The starting design was a nanobody of 121 residues, modelled against a DUF507 domain-containing protein from Chloroflexia. All the structures and rankings that follow came from computation, and none from measurement.

The target sequence: MKLSDARIERIATQIVDMLAERDDVRLQADDAGLLEGVATIMTDELGAEERIDAEAREILEQYRNDIAAGRLDYYELFRKVKSRLVNERKVVL

The starting nanobody: DVQLQESGGGSVQAGGSLTLSCTASGLIALIDFWGWYRQAPGKERELIATISSSGTTNYKDSVQGRFIITRDNTGDNTKSTVTLQMNRLKPEDTAVYYCNTADLLRNRNTWGQGTRVTVSS

In silico complex, binder last:
């Protein structure tokens, strides 16, 4: 499931609110700064997978005729390319 | 980089068999799949058999059941050999056969020099 900017902000708000209510947590930034930081991290991390998926699809476009004819397996190659891209870009999914 | 050395090929009567070999050396860990292509006179080069780094094989319909692509799981980590066993050969299989390795992430394909196969009726 893809997360919208609005959904990311809502989740970030819930995380900041939950941390602010804990007795064993002391926040060093104001709520607006923490919210912005959490939302930015989520946006960057979630966007990384989408960018990797798009790159993997682009790489495999050159083989579309061979895939359609059954000479290559798209799903296997996509998983392989995605795995290599994740490792190369040091992304956590 | 990957370097390829092809061997095998030659002439055979219809119904016969031949085995082609392709040995890759160098950065072989980056190969996502191996392919055998062929090009008949006046035709475009076509992909006929593949084997992925995980061992999945796929074939063009016209060679399915007659050709067998395999890759060794032994040897040192600097070389890997792929073979194409061609059985029940037909005159329409006459072509130059090319080994290919694909590194999808780097958009790099390495091609062999080509090996002529002639099938006489």

Counting sequentially along each chain, without an antibody numbering scheme, the nanobody covered a mostly helical surface that included the target's G70 to D73 loop. Its CDR1 placed F33 against the target's Y63, L72 and L77, while CDR2 and the framework residues L47 and K60 met the loop. Small hydroxyl side chains in CDR2 hydrogen-bonded to the target's E76 and K80. CDR3 supplied the nonpolar L104 and L105, and the binder's D32 and D103 formed salt bridges with the target's R84.

This was the first baseline. Each candidate was built from, and compared with, the baseline of the moment.

## Arginine at 33

F33R ranked far lower. The binder's phenylalanine had nestled among the target's Y63, L72 and L77, and with arginine there, the complex could not be modelled with confidence. A charged group was probably a poor substitute for an aromatic ring on this hydrophobic patch. F33 stayed.

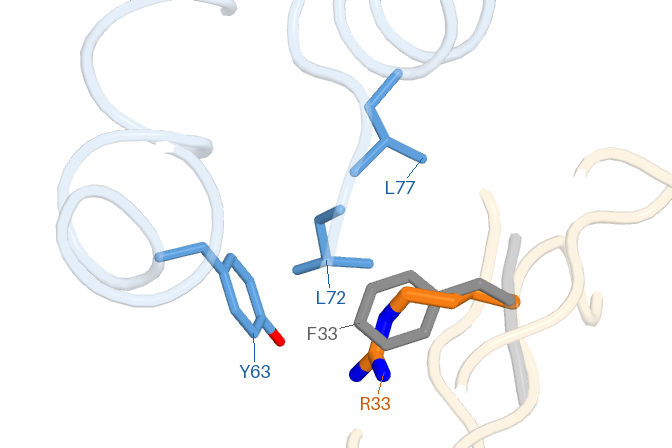
F33R laid onto the baseline pose, with the old side chain gray, the new one orange and the target's Y63, L72 and L77 blue. The close-ups each come from a single predicted structure, whose polar contacts are dashed; the description keeps to bonds found in a majority of the models.

## Valine at 105

L105V came out ahead in the prediction and became the baseline. In CDR3, leucine had lain against the target's R84, L85 and E88; valine kept R84 and L85 but exchanged E88 for V81. The shorter side chain may have fitted better against this nonpolar part of the helix. Elsewhere, the binder's L30 gained side-chain contact with the target's R84, and its N107 lost a hydrogen bond to the target's Q62.

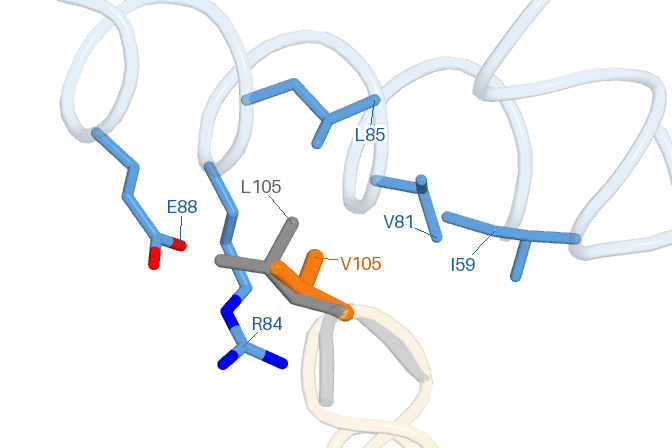
L105V with the target's V81, R84, L85 and E88.

## Threonine at 58

With N58T, the candidate ranked far lower and was dropped. Like asparagine, this CDR2 threonine touched the target's R71 and L72, and it added a hydrogen bond to the R71 backbone. However, the binder's L47 lost its own backbone hydrogen bond to R71, and V105 lost touch with the target's V81. The local gain apparently came at the expense of the wider fit.

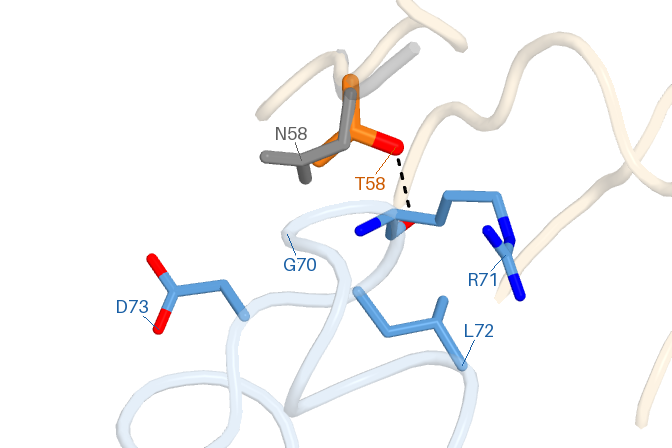
N58T beside the target's R71 and L72.

## Leucine at 50

T50L fell far behind in the prediction. The CDR2 threonine had hydrogen-bonded to the backbone of the target's R71 while resting against L72. Leucine is larger and has no hydroxyl to make that bond, and either difference could explain why no reliable binding arrangement emerged. T50 was retained.

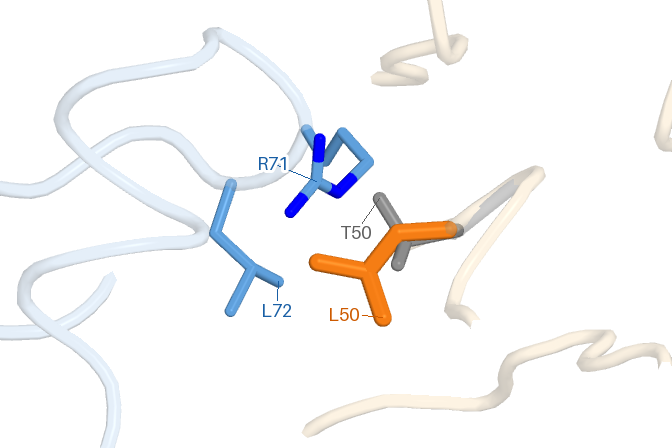
T50L overlaid on the baseline pose, near the target's R71 and L72.

## Serine at 30

L30S left the ranking essentially unchanged. Serine gave up leucine's side-chain contact with the target's R84 but preserved the hydrogen bond to it, which came from the CDR1 backbone. The leucine side chain therefore seemed dispensable, though the baseline kept it.

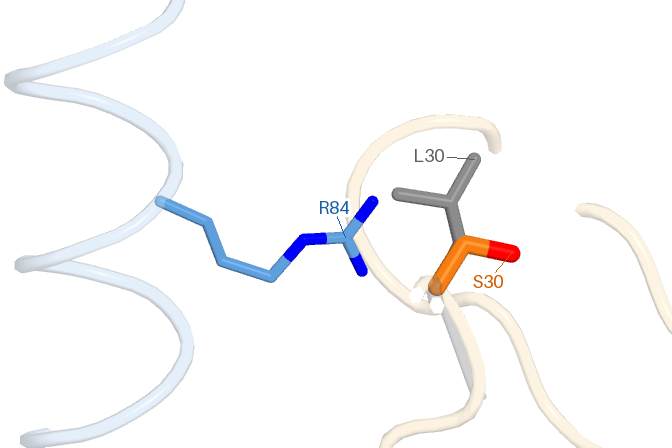
L30S next to the target's R84.

## Lysine at 52

S52K was expected to be a much weaker binder. The CDR2 serine had hydrogen-bonded to the target's E76. Lysine might seem a natural partner for glutamate, yet the model could not settle on a placement, perhaps because the long side chain lacked room. Serine remained.

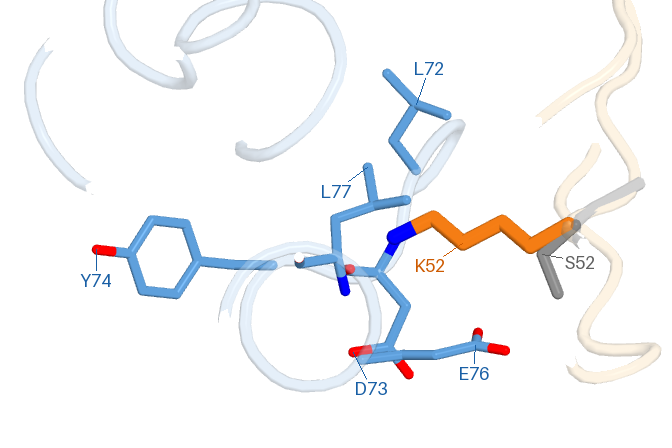
S52K laid onto the baseline pose, near the target's L72, D73, E76 and L77.

## Aspartate at 105

V105D ranked far lower, so valine stayed. It had sat against the target's V81, R84 and L85, whereas the aspartate candidate had no dependable pose. Despite the nearby arginine, a carboxylate was probably unwelcome beside those nonpolar residues and close to the target's acidic E88.

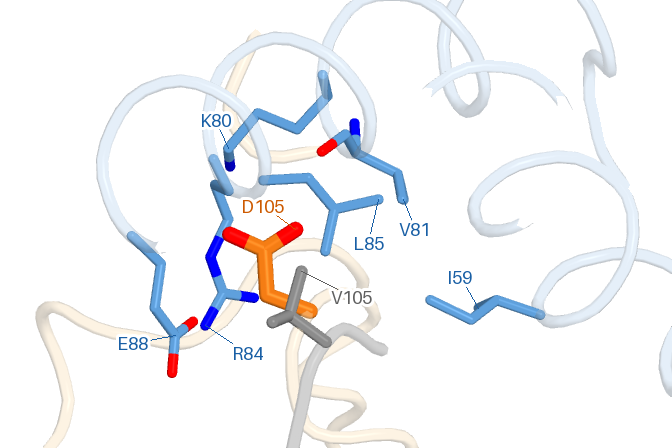
V105D on the baseline pose, with the target's V81, R84, L85 and E88.

## Mutations in CDR1 and CDR3

D32Y/F33R/R106E/N107T came out far behind in the prediction and was discarded. In the baseline, the binder's D32 formed salt bridges with the target's K80 and R84, and F33 covered the hydrophobic patch. Its R106 sat near the like-charged R84, while N107 only grazed the target's Q62. The new complex was too uncertain to interpret. F33R alone had already been very costly, so the other mutations could not be judged.

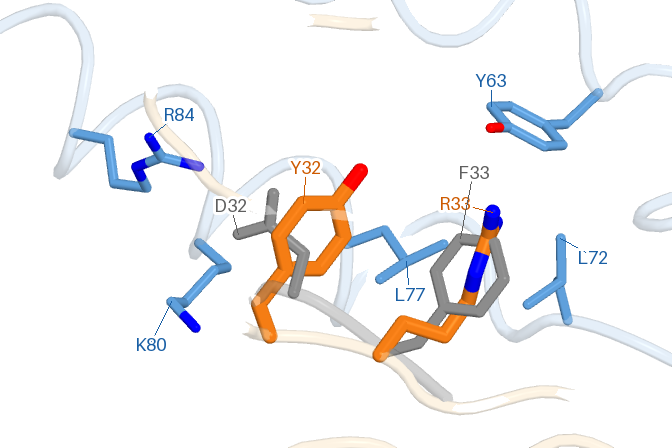
D32Y/F33R on the baseline pose, with the target's Y63, L72, L77, K80 and R84.

## Isoleucine at 58

For N58I, the ranking was far lower, and asparagine stayed. Isoleucine kept contact with the target's R71 and L72 and also reached D73, but R71 lost its backbone hydrogen bond from the binder's L47 and its contact with K60. Both isoleucine and threonine branch close to the backbone, a shape that may have disturbed the neighbouring framework's hold on the loop.

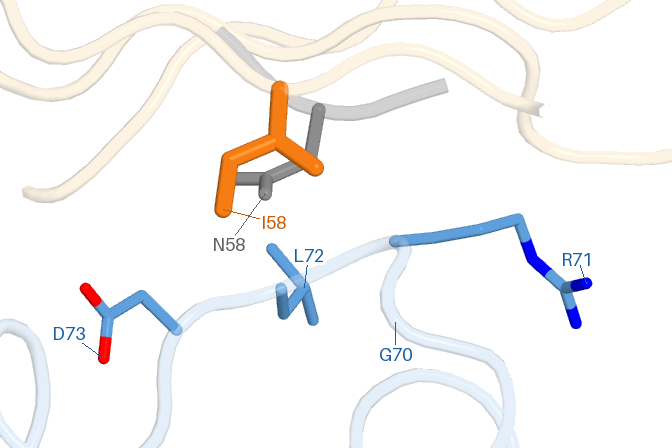
N58I beside the target's R71, L72 and D73.

## Glutamate at 104

L104E was expected to bind much more weakly and was not kept. The CDR3 leucine had leaned on the target's Y63 and V81, and glutamate gave no trustworthy model of the complex. Burying a charge there would probably mean shedding water without a compensating partner.

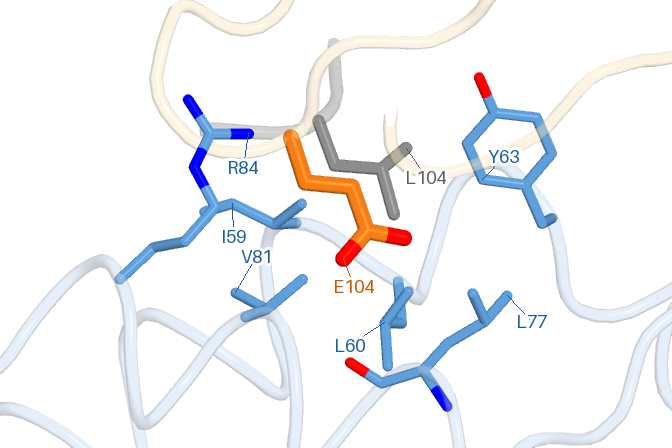
L104E overlaid on the baseline pose, among the target's I59, Y63, L77 and V81.

## Mutations in CDR1 and CDR2

A29S/S52T/S54G/T57I ranked about level with the baseline, which stood. The binder's positions 29 and 57 made no consistent target contact before or after. T52 preserved the hydrogen bond to the target's E76 and fitted snugly against it, while G54 gave up serine's bond to that glutamate. The binder's N58 also lost contact with the target's L72. These changes may have been minor, or may have offset one another.

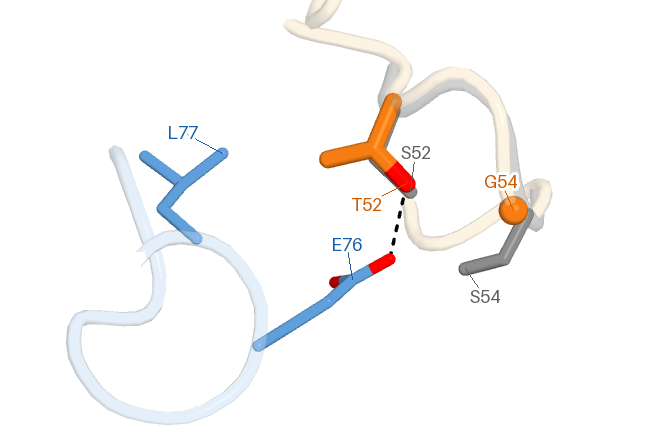
S52T/S54G near the target's E76 and L77.

## Histidine at 56

T56H made no real difference to the prediction and was not carried forward. Threonine had hydrogen-bonded to the target's E76; histidine bonded to D73 instead and touched both acids. This CDR2 position seemed able to trade one acidic partner for another.

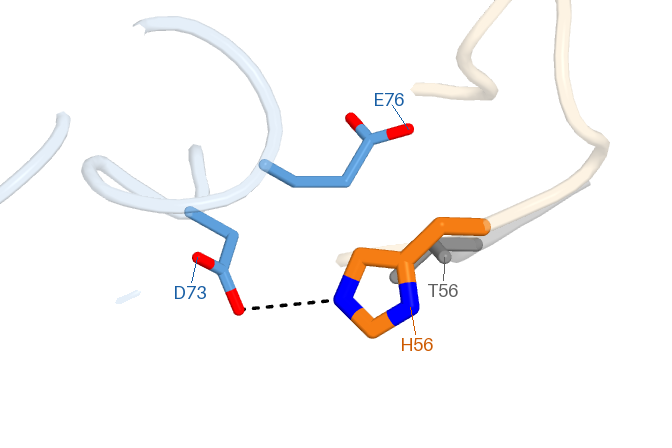
T56H with the target's D73 and E76.

## Histidine at 53

S53H ranked much the same, leaving the baseline in place. The CDR2 serine's hydrogen bond to the target's K80 gave way to simple contact between histidine and that lysine. The bond was evidently replaceable in the model.

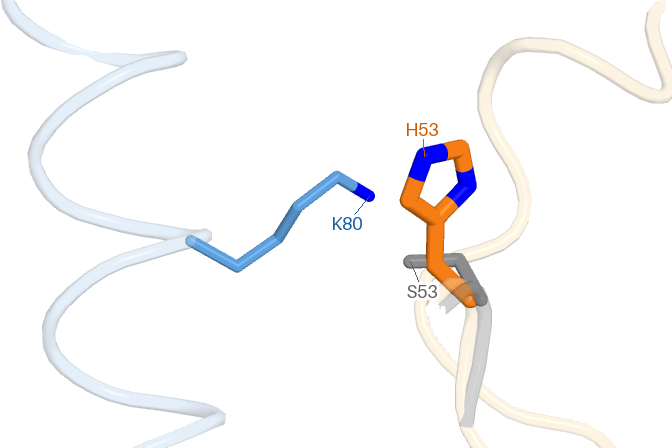
S53H beside the target's K80.

## Mutations across the CDRs

L30R/S52G/S54R/N107K came out roughly even in the prediction and was not adopted. The binder's R30 kept the backbone bond to the target's R84 but brought like charges together. G52 lost serine's hydrogen bond to the target's E76, while R54 bonded to E76 through backbone and lay near the target's positive R79. The binder's S53 added a backbone bond to E76 and touched K80 without its former hydrogen bond, and K107 found no lasting partner. None of the new positive charges made a salt bridge.

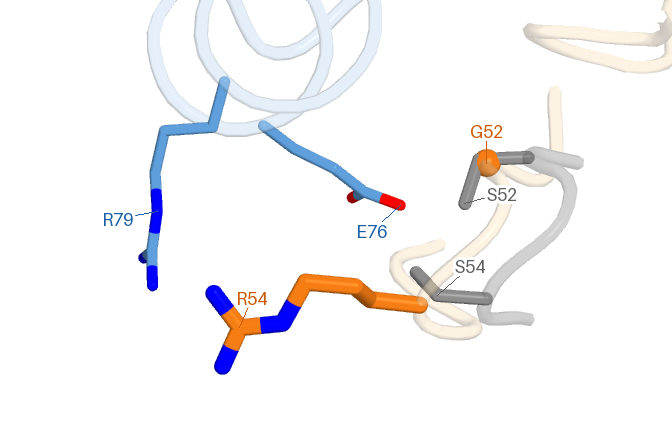
S52G/S54R with the target's E76 and R79.

## Tyrosine at 58

N58Y ranked far lower and was set aside. Asparagine's contacts with the target's R71 and L72 gave way to a complex that could not be placed with any certainty. A broad, rigid ring may have been hard to accommodate against this loop.

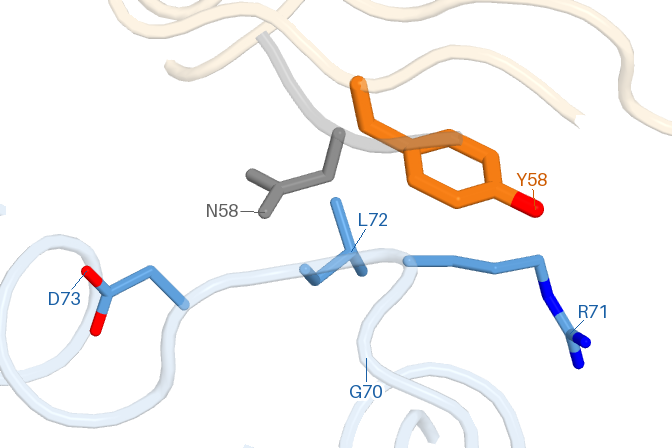
N58Y near the target's G70, R71, L72 and D73.

## Arginine at 52

S52R came out far behind in the prediction, so serine stayed. As with lysine, the hydrogen-bonding partner of the target's E76 was replaced by a long cation, and no convincing pose resulted. Since threonine and glycine had been tolerated here within combinations, limited space seemed the likeliest explanation.

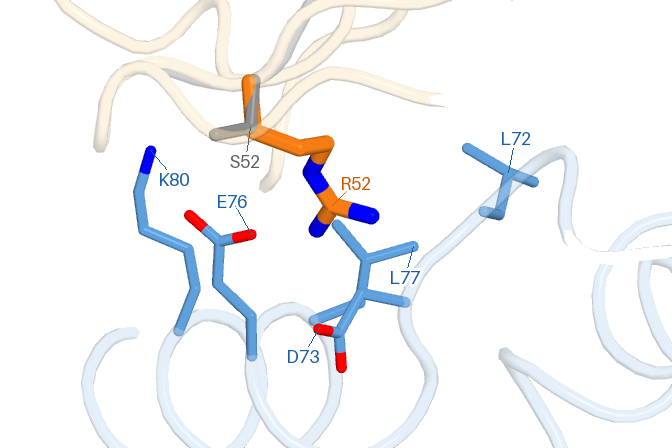
S52R laid onto the baseline pose, near the target's D73, E76, L77 and K80.

## Further mutations across the CDRs

L30S/S52T/N58R/N107R was expected to be a stronger binder and became the baseline. The binder's S30 kept the backbone bond to the target's R84, and T52 both bonded to and rested against E76. R58 retained asparagine's contacts with the target's R71 and L72, adding a hydrogen bond to the G70 backbone and a salt bridge with D73. Where N107 had merely brushed the target's Q62, R107 formed a salt bridge with the target's E58. The binder's D32 and L104 also gained contact with the target's R84 and I59, respectively.

The new salt bridges offered a plausible explanation, and arginine's flexible, unbranched stem may have suited position 58 where threonine, isoleucine and tyrosine had not. Neither arginine was tried alone, however, so the credit belonged to the combination.

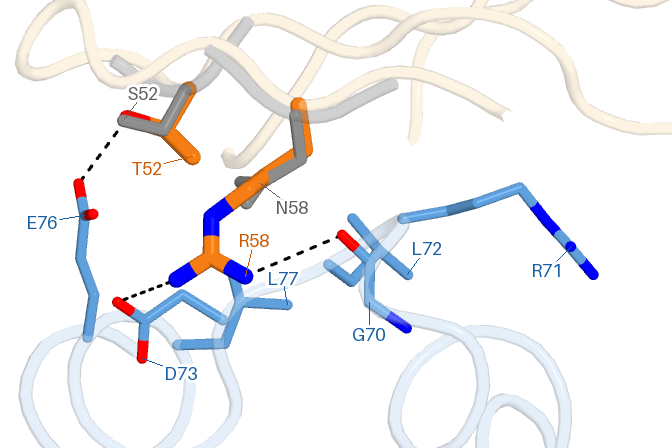
S52T/N58R with the target's G70, R71, L72, D73 and E76.

## What the predictions favored

The best design overall carried L30S/S52T/N58R/L105V/N107R. It ranked far higher than the start, although its predicted interface was only moderately confident.

The final nanobody: DVQLQESGGGSVQAGGSLTLSCTASGLIASIDFWGWYRQAPGKERELIATITSSGTTRYKDSVQGRFIITRDNTGDNTKSTVTLQMNRLKPEDTAVYYCNTADLVRRRNTWGQGTRVTVSS

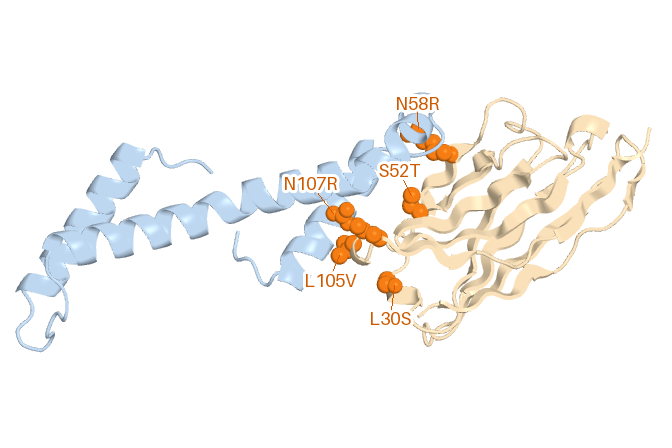
The final complex, with the target pale blue, the binder pale orange and the side chains that differ from the start as orange spheres.

The predictions favored a nonpolar core: the binder's F33 and L104 over the target's Y63, L77 and their neighbours, and a compact V105 against L85 and the stem of R84. In CDR2, they favored threonine at 50 for the target's R71 backbone and a small residue at 52 beside E76, with the framework's L47 and K60 keeping their hold on R71.

Around that core, the best design matched charges, pairing its D32 and D103 with the target's R84, its R58 with D73, and its R107 with the target's E58. The aspartates' individual worth was never isolated either. Binder positions 30, 53 and 56, and 54 within combinations, appeared more forgiving.

The changes to avoid, by these predictions, were charge at binder positions 33, 104 or 105, leucine at 50, long cations at 52, and threonine, isoleucine or tyrosine at 58.